# Mutating a minibinder against a bacterial DUF2513 protein

The target is a bacterial DUF2513 domain-containing protein.

Target sequence: MICDLNLIRKLILAVEAGPTGYVQDEIEINGYSEEQIGYHAYLLINAGLANGIDVTTIADTSPQWTILHLTSAGHDFADAARDESIWQKATGIAKEKAGNVTLDVMKQILIHLINKTLGFDDS

Starting binder sequence: NNRMNPTPAERVEDGRILATLAPALVFRAKRLTPESVKAILDRTARDHDLGAERPELDAIYDATMRVKAQ

This is the structural model for those sequences.
């Protein structure tokens, strides 16, 4: 299953938009199946952007995870991803540099762009 | 470490795992078999060493089965 960066964006923003720090309800995203959502939750957790629980069964054809909460890096990613201009700039940079847009590439680009935009000088 | 006697920090983390697992299984109740629900609970208990939380795991199973029956 291919990493769909539009789903990554929608999923991480939906997690952050929840009323509590812990996810209380399953997230549904129009145009995406439960299998796609569960797999992209796995991708976010594997990338260190979220913590969660493996809910994969023997009948599943892809890793299925559910998100507990975002990590600090996940919140940084979500903050950058919320801005349409930053998101489009990041996807453009990733496509130009790599020819493929992956979650790890997007993570690095978005964190860099938001740090530059905010004048972040963390040492 | 015998996780039948978790530390206070382990209890907090175990509680967070249980708090997410419950709604995740309840939400999936209609499409999961009882065997799949038990398998997820048993794997989660092994992966996170939740031996002391057996009553909570059993309560999650029962809640999931109630929703499945609706």
């Amino acid at each position: 299953m291919i990493c769909d960066l539009n789903l990554i964006r929608k999923l991480i923003l939906a997690v952050e938009a929840g009323p509590t720090g812990y996810v209380q309800d399953e997230i549904e995203i129009n145009g995406y199946s439960e299998e796609q959502i569960g797999y992209h939750a796995y991708l976010l957790i594997n990338a260190g952007l979220a913590n969660g629980i493996d809910v994969t069964t023997i009948a599943d054809t892809s890793p299925q995870w559910t998100i507990l909460h975002l990590t600090s890096a996940g919140h940084d990613f979500a903050d950058a991803a919320r801005d349409e201009s930053i998101w489009q700039k990041a996807t453009g940079i990733a496509k130009e540099k790599a020819g493929n847009v992956t979650l790890d590439v997007m993570k690095q680009i978005l964190i860099h762009l938001i740090n530059k935009t905010l004048g972040f000088d963390d040492s | 470490n015998n996780r039948m006697n978790p530390t206070p920090a382990e209890r907090v983390e175990d509680g967070r795992i249980l708090a997410t697992l419950a709604p995740a299984l309840v939400f999936r109740a209609k499409r999961l078999t009882p065997e799949s629900v038990k398998a997820i609970l048993d794997r989660t208990a092994r992966d996170h060493d939740l031996g002391a939380e057996r009553p909570e795991l059993d309560a999650i199973y029962d809640a999931t089965m109630r929703v499945k029956a609706q």

All structures here are modelled, so every effect on binding is a prediction rather than a measurement.

## Binder helices 1 and 2 along the target's strands

The first mutant changes T to R at position 20, in helix 1, and S to E at position 36, in helix 2. Binder T20 rests against target I53 and L68, and S36 against target T57.

The pair outperforms the starting design in silico by a wide margin, and both mutations are carried forward. R20 keeps the old contacts, reaches target V23 and T66, forms a salt bridge with E26, and hydrogen bonds to T66 and the I67 backbone. Binder E36 adds a hydrogen bond to target T57. Elsewhere, binder R28 gains a salt bridge with target E34, while A24 eases away from target T66. Arginine probably suits this site because its long stem can cross nonpolar residues and deliver a charge to acidic E26, though the two mutations share the credit.

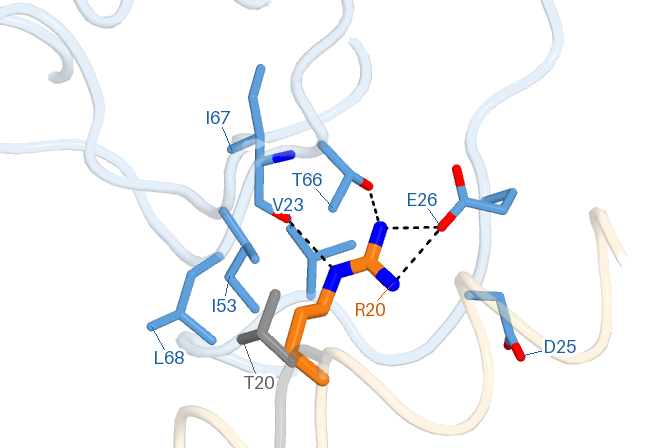
T to R at position 20 near target E26, I53, T66 and L68, with the old side chain gray, the new one orange and target residues blue. Here and below, any dashes link polar atoms that lie close in one sampled model; some don't hold up in repeat predictions, and the text doesn't count them.

Next comes L to Y at position 21, where the helix 1 leucine touches target I53. This mutant ranks far worse than the best design so far and is dropped. It has no reliable placement on the target, so one can only infer that a larger, polar-tipped ring fits poorly in leucine's space.

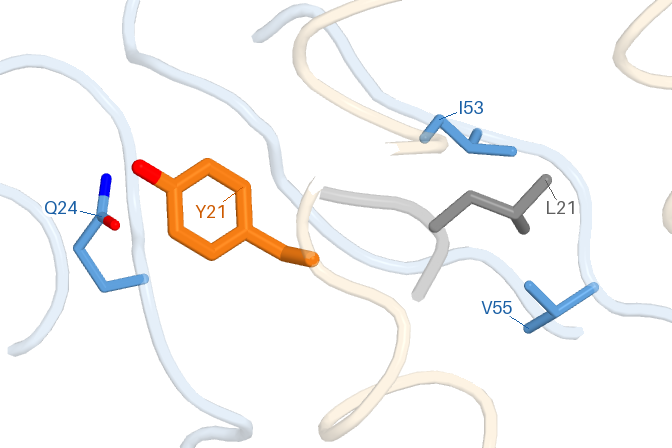
L to Y at position 21, overlaid on the earlier pose beside target Q24, I53 and V55.

Another mutant pairs I to T at position 17 with V to K at position 67. Binder I17, in helix 1, contacts target I53, while V67, in helix 3, has no lasting target contact. The modelled interaction gets much weaker, and neither mutation is kept. The binder sits differently, with T17 against target Y22 and K67 still without a partner. Less nonpolar contact with I53 or a disturbance of the binder's own helices could be responsible.

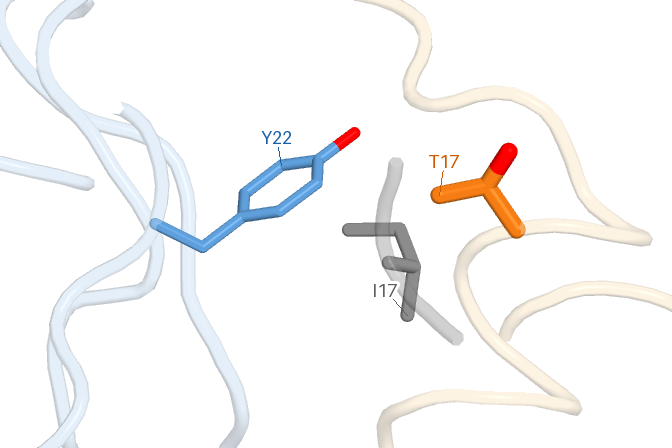
I to T at position 17 near target Y22, with the old binder overlaid on the new pose.

## The binder face toward target Y22, E26 and D54

Three mutations come together: R to K at position 16, R to M at position 20 and R to D at position 43. Binder R16 hydrogen bonds to target Y22, and R20 links target E26, T66 and I67. R43, in helix 2, forms a salt bridge with target D54 and hydrogen bonds to the backbone of D54 and T56.

The combination is predicted to weaken binding greatly and is set aside. No dependable pose emerges. Methionine cannot reproduce arginine's polar contacts, and aspartate would face the like charge of target D54, but the separate costs are unknown.

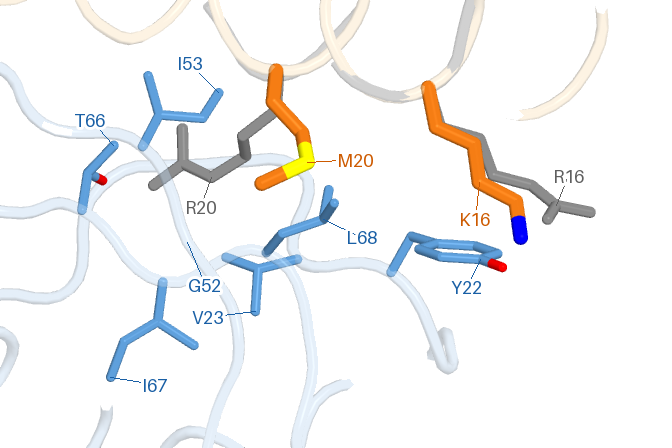
R to M at position 20 and R to K at position 16, overlaid on the earlier pose near target Y22, I53, T66 and L68.

Further along helix 1, a mutant combines A to K at position 24 with F to R at position 27. Binder A24 only grazes target E26 and T66, and F27 lies against target E26 and E28.

It underperforms heavily in silico and is discarded. Both new side chains form salt bridges with target E26, and K24 also meets target V55 and T66, so the contacts alone do not explain the loss. Possibly lysine's charge is costly beside nonpolar V55, or too many positive groups crowd around E26.

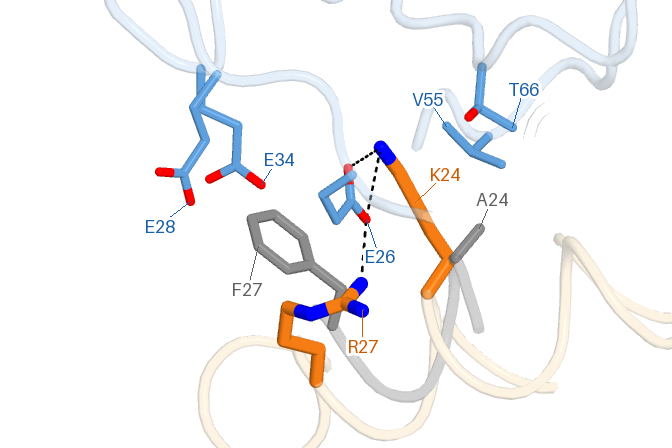
F to R at position 27 and A to K at position 24, with target E26, E28, V55 and T66.

R to Q at position 43 alters only the binder residue that holds target D54 and the T56 backbone. The mutant ranks far worse, so R43 stays. Q43 makes no persistent target contact, and binder R28 trades its salt bridge with target E26 for a hydrogen bond to the V55 backbone. Glutamine can donate hydrogen bonds, but this site appears to need arginine's reach and charge as well.

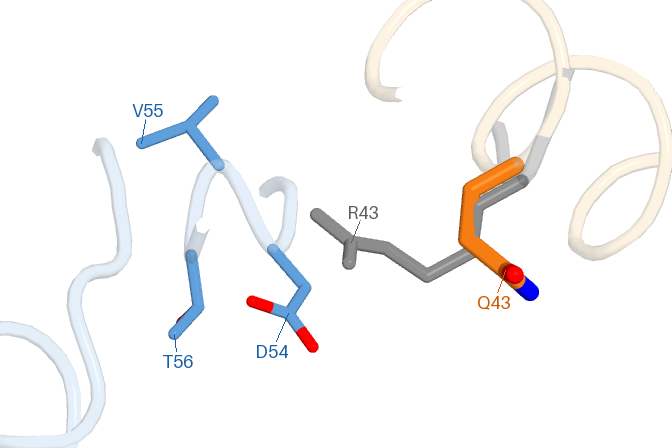
R to Q at position 43, with target D54, V55 and T56.

The next mutant carries R to T at position 20 and D to A at position 62. Binder R20 spans the patch from target E26 to L68, whereas D62, in helix 3, has no steady partner on the target. Predicted binding falls sharply, and the mutant is rejected. Its pose is uncertain. Because binder E36 is still present, the result suggests that R20 matters to the earlier gain, although an effect from position 62 cannot be excluded.

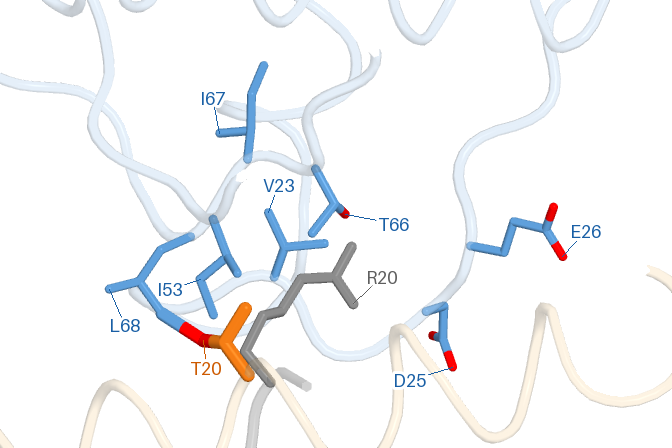
R to T at position 20, with target E26, I53, T66 and L68.

## Helix 1 over target I53, V55 and T66

A to W at position 24 replaces the small binder side chain that just brushes target E26 and T66. The modelled interaction gets stronger, and W24 joins the best design so far. The ring lies against target V55 and T66, while binder R20 loses its packing with T66 and binder F27 its contact with target E28. Lysine reaches V55 and T66 too in the earlier double mutant, so the benefit probably comes from covering them with a broad, uncharged surface.

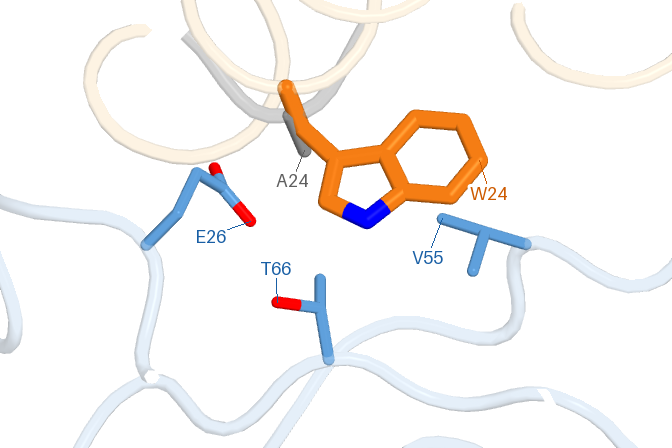
A to W at position 24, with target E26, V55 and T66.

I to T at position 17 now appears alone, changing a binder residue that leans on target I53. It ranks worse and is not adopted. T17 still touches I53, but binder R20 loses its hydrogen bond to the target I67 backbone. In this setting, the smaller, more polar threonine may cover I53 less well.

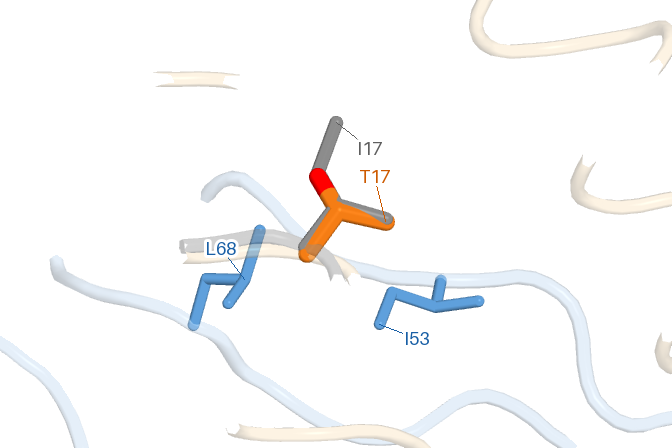
I to T at position 17, with target I53 and L68.

The same I to T at position 17 is then paired with K to R at position 38. Binder I17 meets target I53, and K38, in helix 2, has no stable contact with the target. The pair underperforms in silico and is left behind. T17 stays against I53, and R38 finds no partner. This time R20 keeps its backbone hydrogen bond, which makes poorer nonpolar contact the likelier explanation for both results.

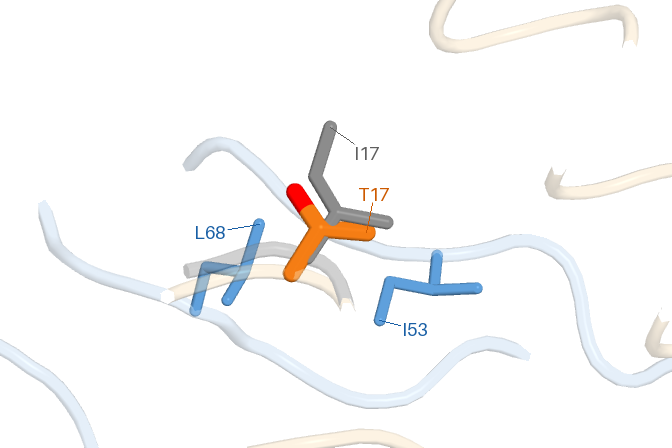
I to T at position 17 in the double mutant, beside target I53 and L68.

## The target's glutamates and the loop around T57

One mutant brings R to K at position 28, E to L at position 36 and T to N at position 44. Binder R28 forms salt bridges with target E26 and E34, E36 hydrogen bonds to target T57, and T44 lightly brushes target I53 and D54.

The modelled interaction becomes far weaker, and all three are dropped. The binder cannot be placed with confidence. Lysine may bridge the glutamates less well than arginine, and leucine's side chain cannot hydrogen bond, but no single cause is isolated.

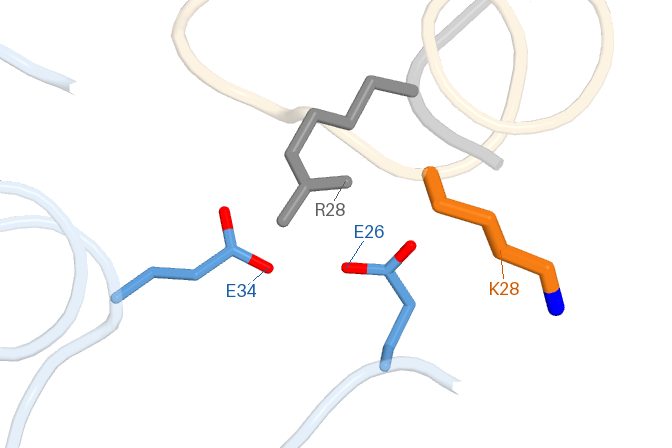
R to K at position 28, overlaid on the earlier pose with target E26 and E34.

In helix 2, I to L at position 40 accompanies R to E at position 43. Binder I40 sits against target V55 and T57, and R43 pairs with target D54. This mutant ranks far below the best design so far and is abandoned. With no trustworthy pose, repulsion between binder E43 and target D54 is only a plausible cause, and the effect of leucine remains unknown.

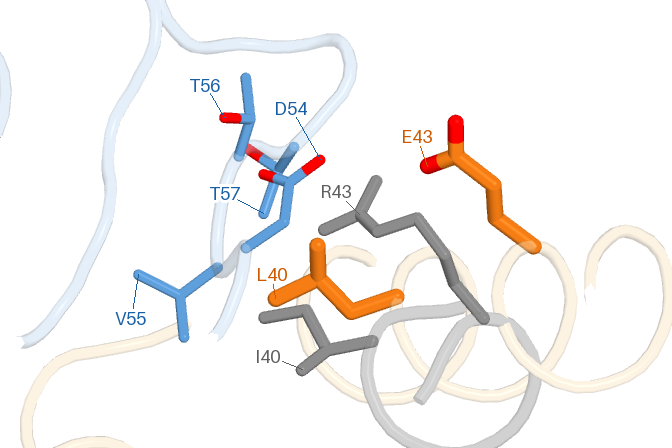
I to L at position 40 and R to E at position 43, overlaid on the earlier pose with target D54, V55, T56 and T57.

F to K at position 27 replaces a binder ring that rests on target E26. Predicted binding is about unchanged, so the best design so far stays as it is. K27 forms salt bridges with target E26 and E28, while binder E36 loses its hydrogen bond to target T57. The new charge pairs may only offset the lost contacts and the cost of shedding water.

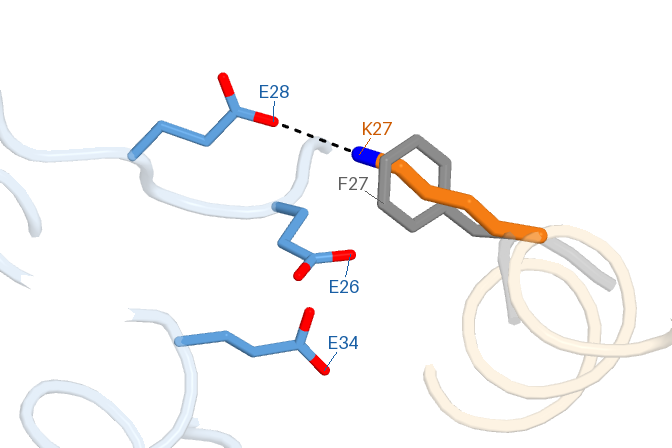
F to K at position 27, with target E26, E28 and E34.

Next are L to F at position 21, I to Q at position 40 and R to Y at position 43. Binder L21 contacts target I53, I40 covers target V55 and T57, and R43 holds target D54 and T56. Together the mutations are predicted to weaken binding severely, and none is retained. No clear pose forms. Added bulk at 21, polarity at 40 and lost charge at 43 could each contribute.

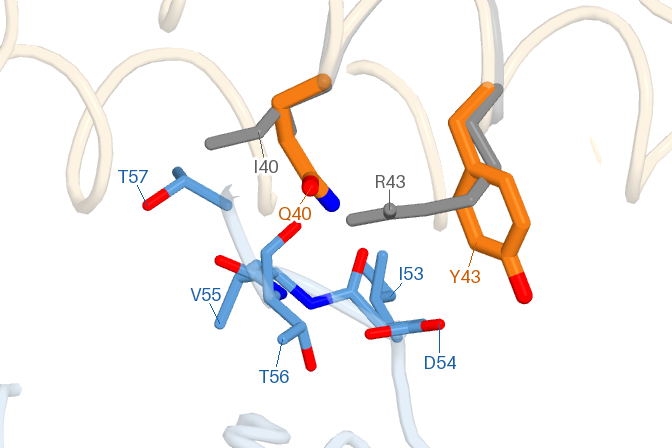
I to Q at position 40 and R to Y at position 43, overlaid on the earlier pose along target I53 to T57.

I to M at position 17 comes with R to Y at position 31. These helix 1 residues respectively touch target I53 and form a salt bridge with target E34. The mutant ranks worse and is not kept. M17 maintains contact with I53, but Y31 has no lasting partner. The missing salt bridge is a likely cause, though methionine may also fit less well.

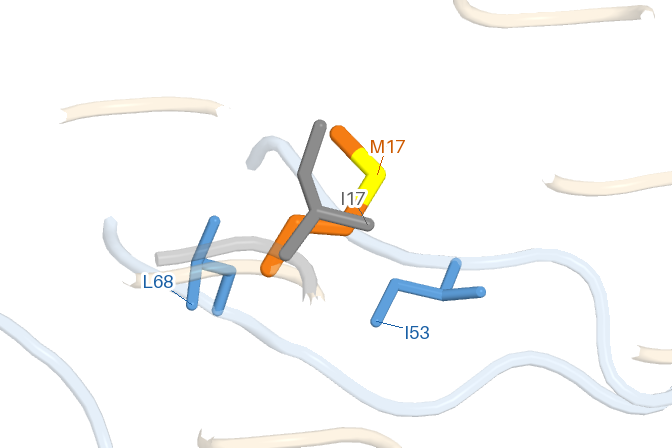
I to M at position 17, with target I53 and L68.

Another mutant combines R to Y at position 28 and R to T at position 43. Binder R28 pairs with target E26 and E34, and R43 with target D54. In silico it underperforms by a large margin and is discarded. Its placement is unresolved, plausibly because both acidic sites lose a positive partner. Replacing R43 alone is already costly, so the share due to R28 is unclear.

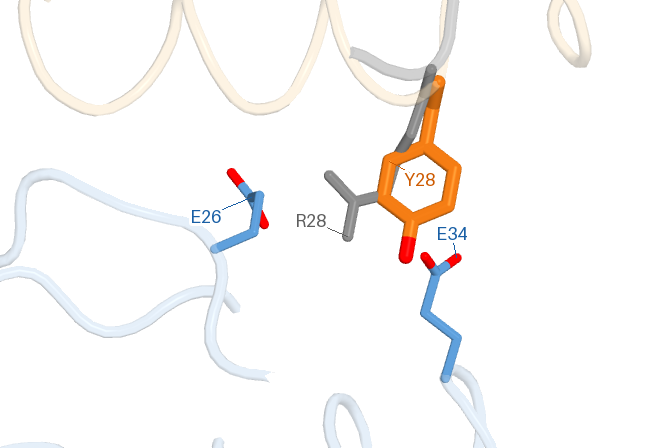
R to Y at position 28, overlaid on the earlier pose near target E26 and E34.

## Helix 3 and the middle of helix 1

R to E at position 66 reverses a charge in binder helix 3, at a residue with no regular target contact. The mutant ranks about the same and is not carried forward. E66 does not engage the target either, which probably explains the indifference.

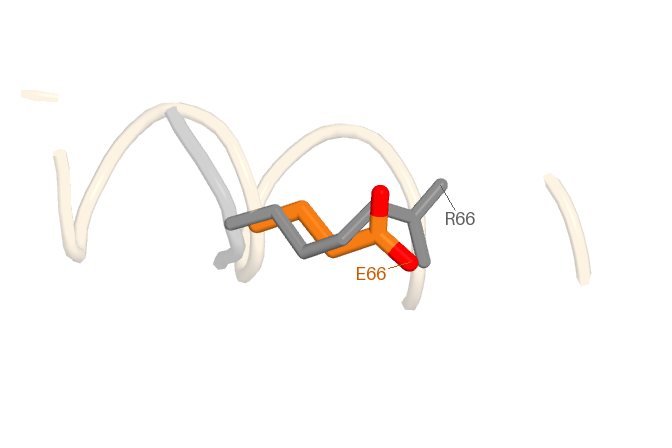
R to E at position 66, with no target residue close enough to be drawn.

Within helix 1, a mutant joins I to T at position 17, P to Q at position 23 and F to K at position 27. Binder I17 touches target I53, P23 skims target E26, and F27 lies against that same glutamate.

The set is predicted to strengthen binding, and all three mutations enter the best design so far. T17 stays on I53, Q23 hydrogen bonds to the target Q24 backbone, and K27 forms salt bridges with target E26 and E28. Binder E13 gains hydrogen bonds to target Y22 and H69. In exchange, R20 loses its contacts with target V23 and the I67 backbone, and E36 its hydrogen bond to target T57.

Alone, T17 ranks worse and K27 is neutral, which points to Q23 or to cooperation among the three. Replacing proline may relax the helix as well as supply a hydrogen bond, but Q23 is never tested by itself.

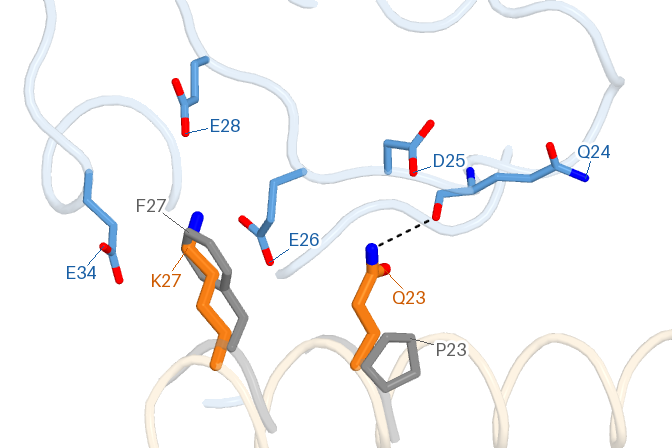
F to K at position 27 and P to Q at position 23, with target Q24, E26 and E28.

A further mutant makes R to W at position 20, L to V at position 21 and I to A at position 40. Binder R20 engages target E26, I53, T66 and L68, L21 touches target I53, and I40 meets target V55 and T57. The modelled interaction weakens drastically, and the mutations are rejected. There is no convincing pose to inspect. Tryptophan cannot supply the salt bridge, and the smaller valine and alanine probably leave gaps.

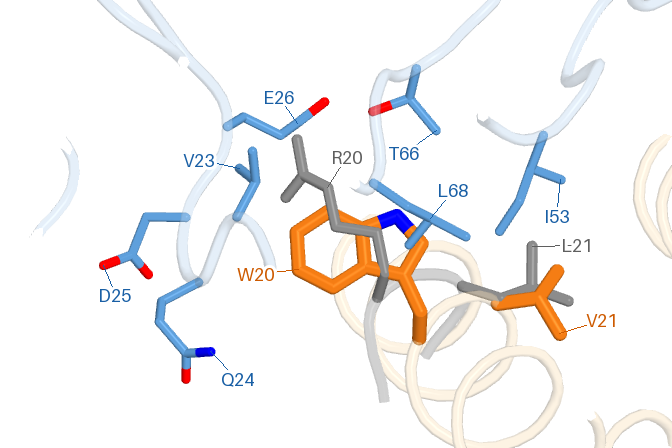
R to W at position 20 and L to V at position 21, with target E26, I53, T66 and L68.

## The whole interface

The best design overall ranks far better than the start and has a confidently modelled interface. Its new residues are T17, R20, Q23, W24, K27 and E36.

Final binder sequence: NNRMNPTPAERVEDGRTLARLAQWLVKRAKRLTPEEVKAILDRTARDHDLGAERPELDAIYDATMRVKAQ

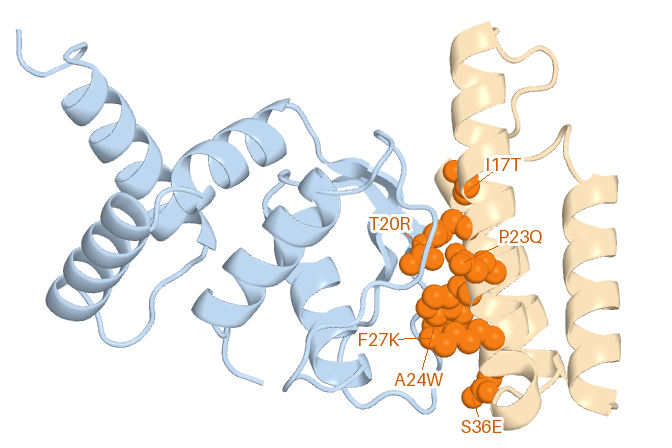
The final complex, with the target pale blue, the binder pale orange and side chains that differ from the start as orange spheres.

The predictions favor a binder that covers target I53, V55 and L68 with nonpolar surface and meets the nearby acids with long, positive side chains. Arginine at binder position 43, facing target D54, has the most direct support among the charged residues. Arginine also looks important at 20, where it combines packing with a salt bridge to target E26. Binder R28 and R31 serve target E26 and E34, although they are replaced only alongside other mutations.

For packing, the models favor tryptophan at binder position 24, leucine at 21 and, less certainly, isoleucine at 40. Position 17 prefers isoleucine to threonine as a single change, yet accepts threonine alongside Q23 and K27. Position 27 takes phenylalanine or lysine, and Q23 offers a hydrogen bond to the target backbone. Helix 3 makes no steady contact at the positions tried.

The predictions argue against removing the interface arginines, facing target D54 with an acid, or putting an aromatic ring at binder position 21. They also caution against adding positive charge indiscriminately: binder K24 with R27 makes new salt bridges to target E26 and still ranks far worse.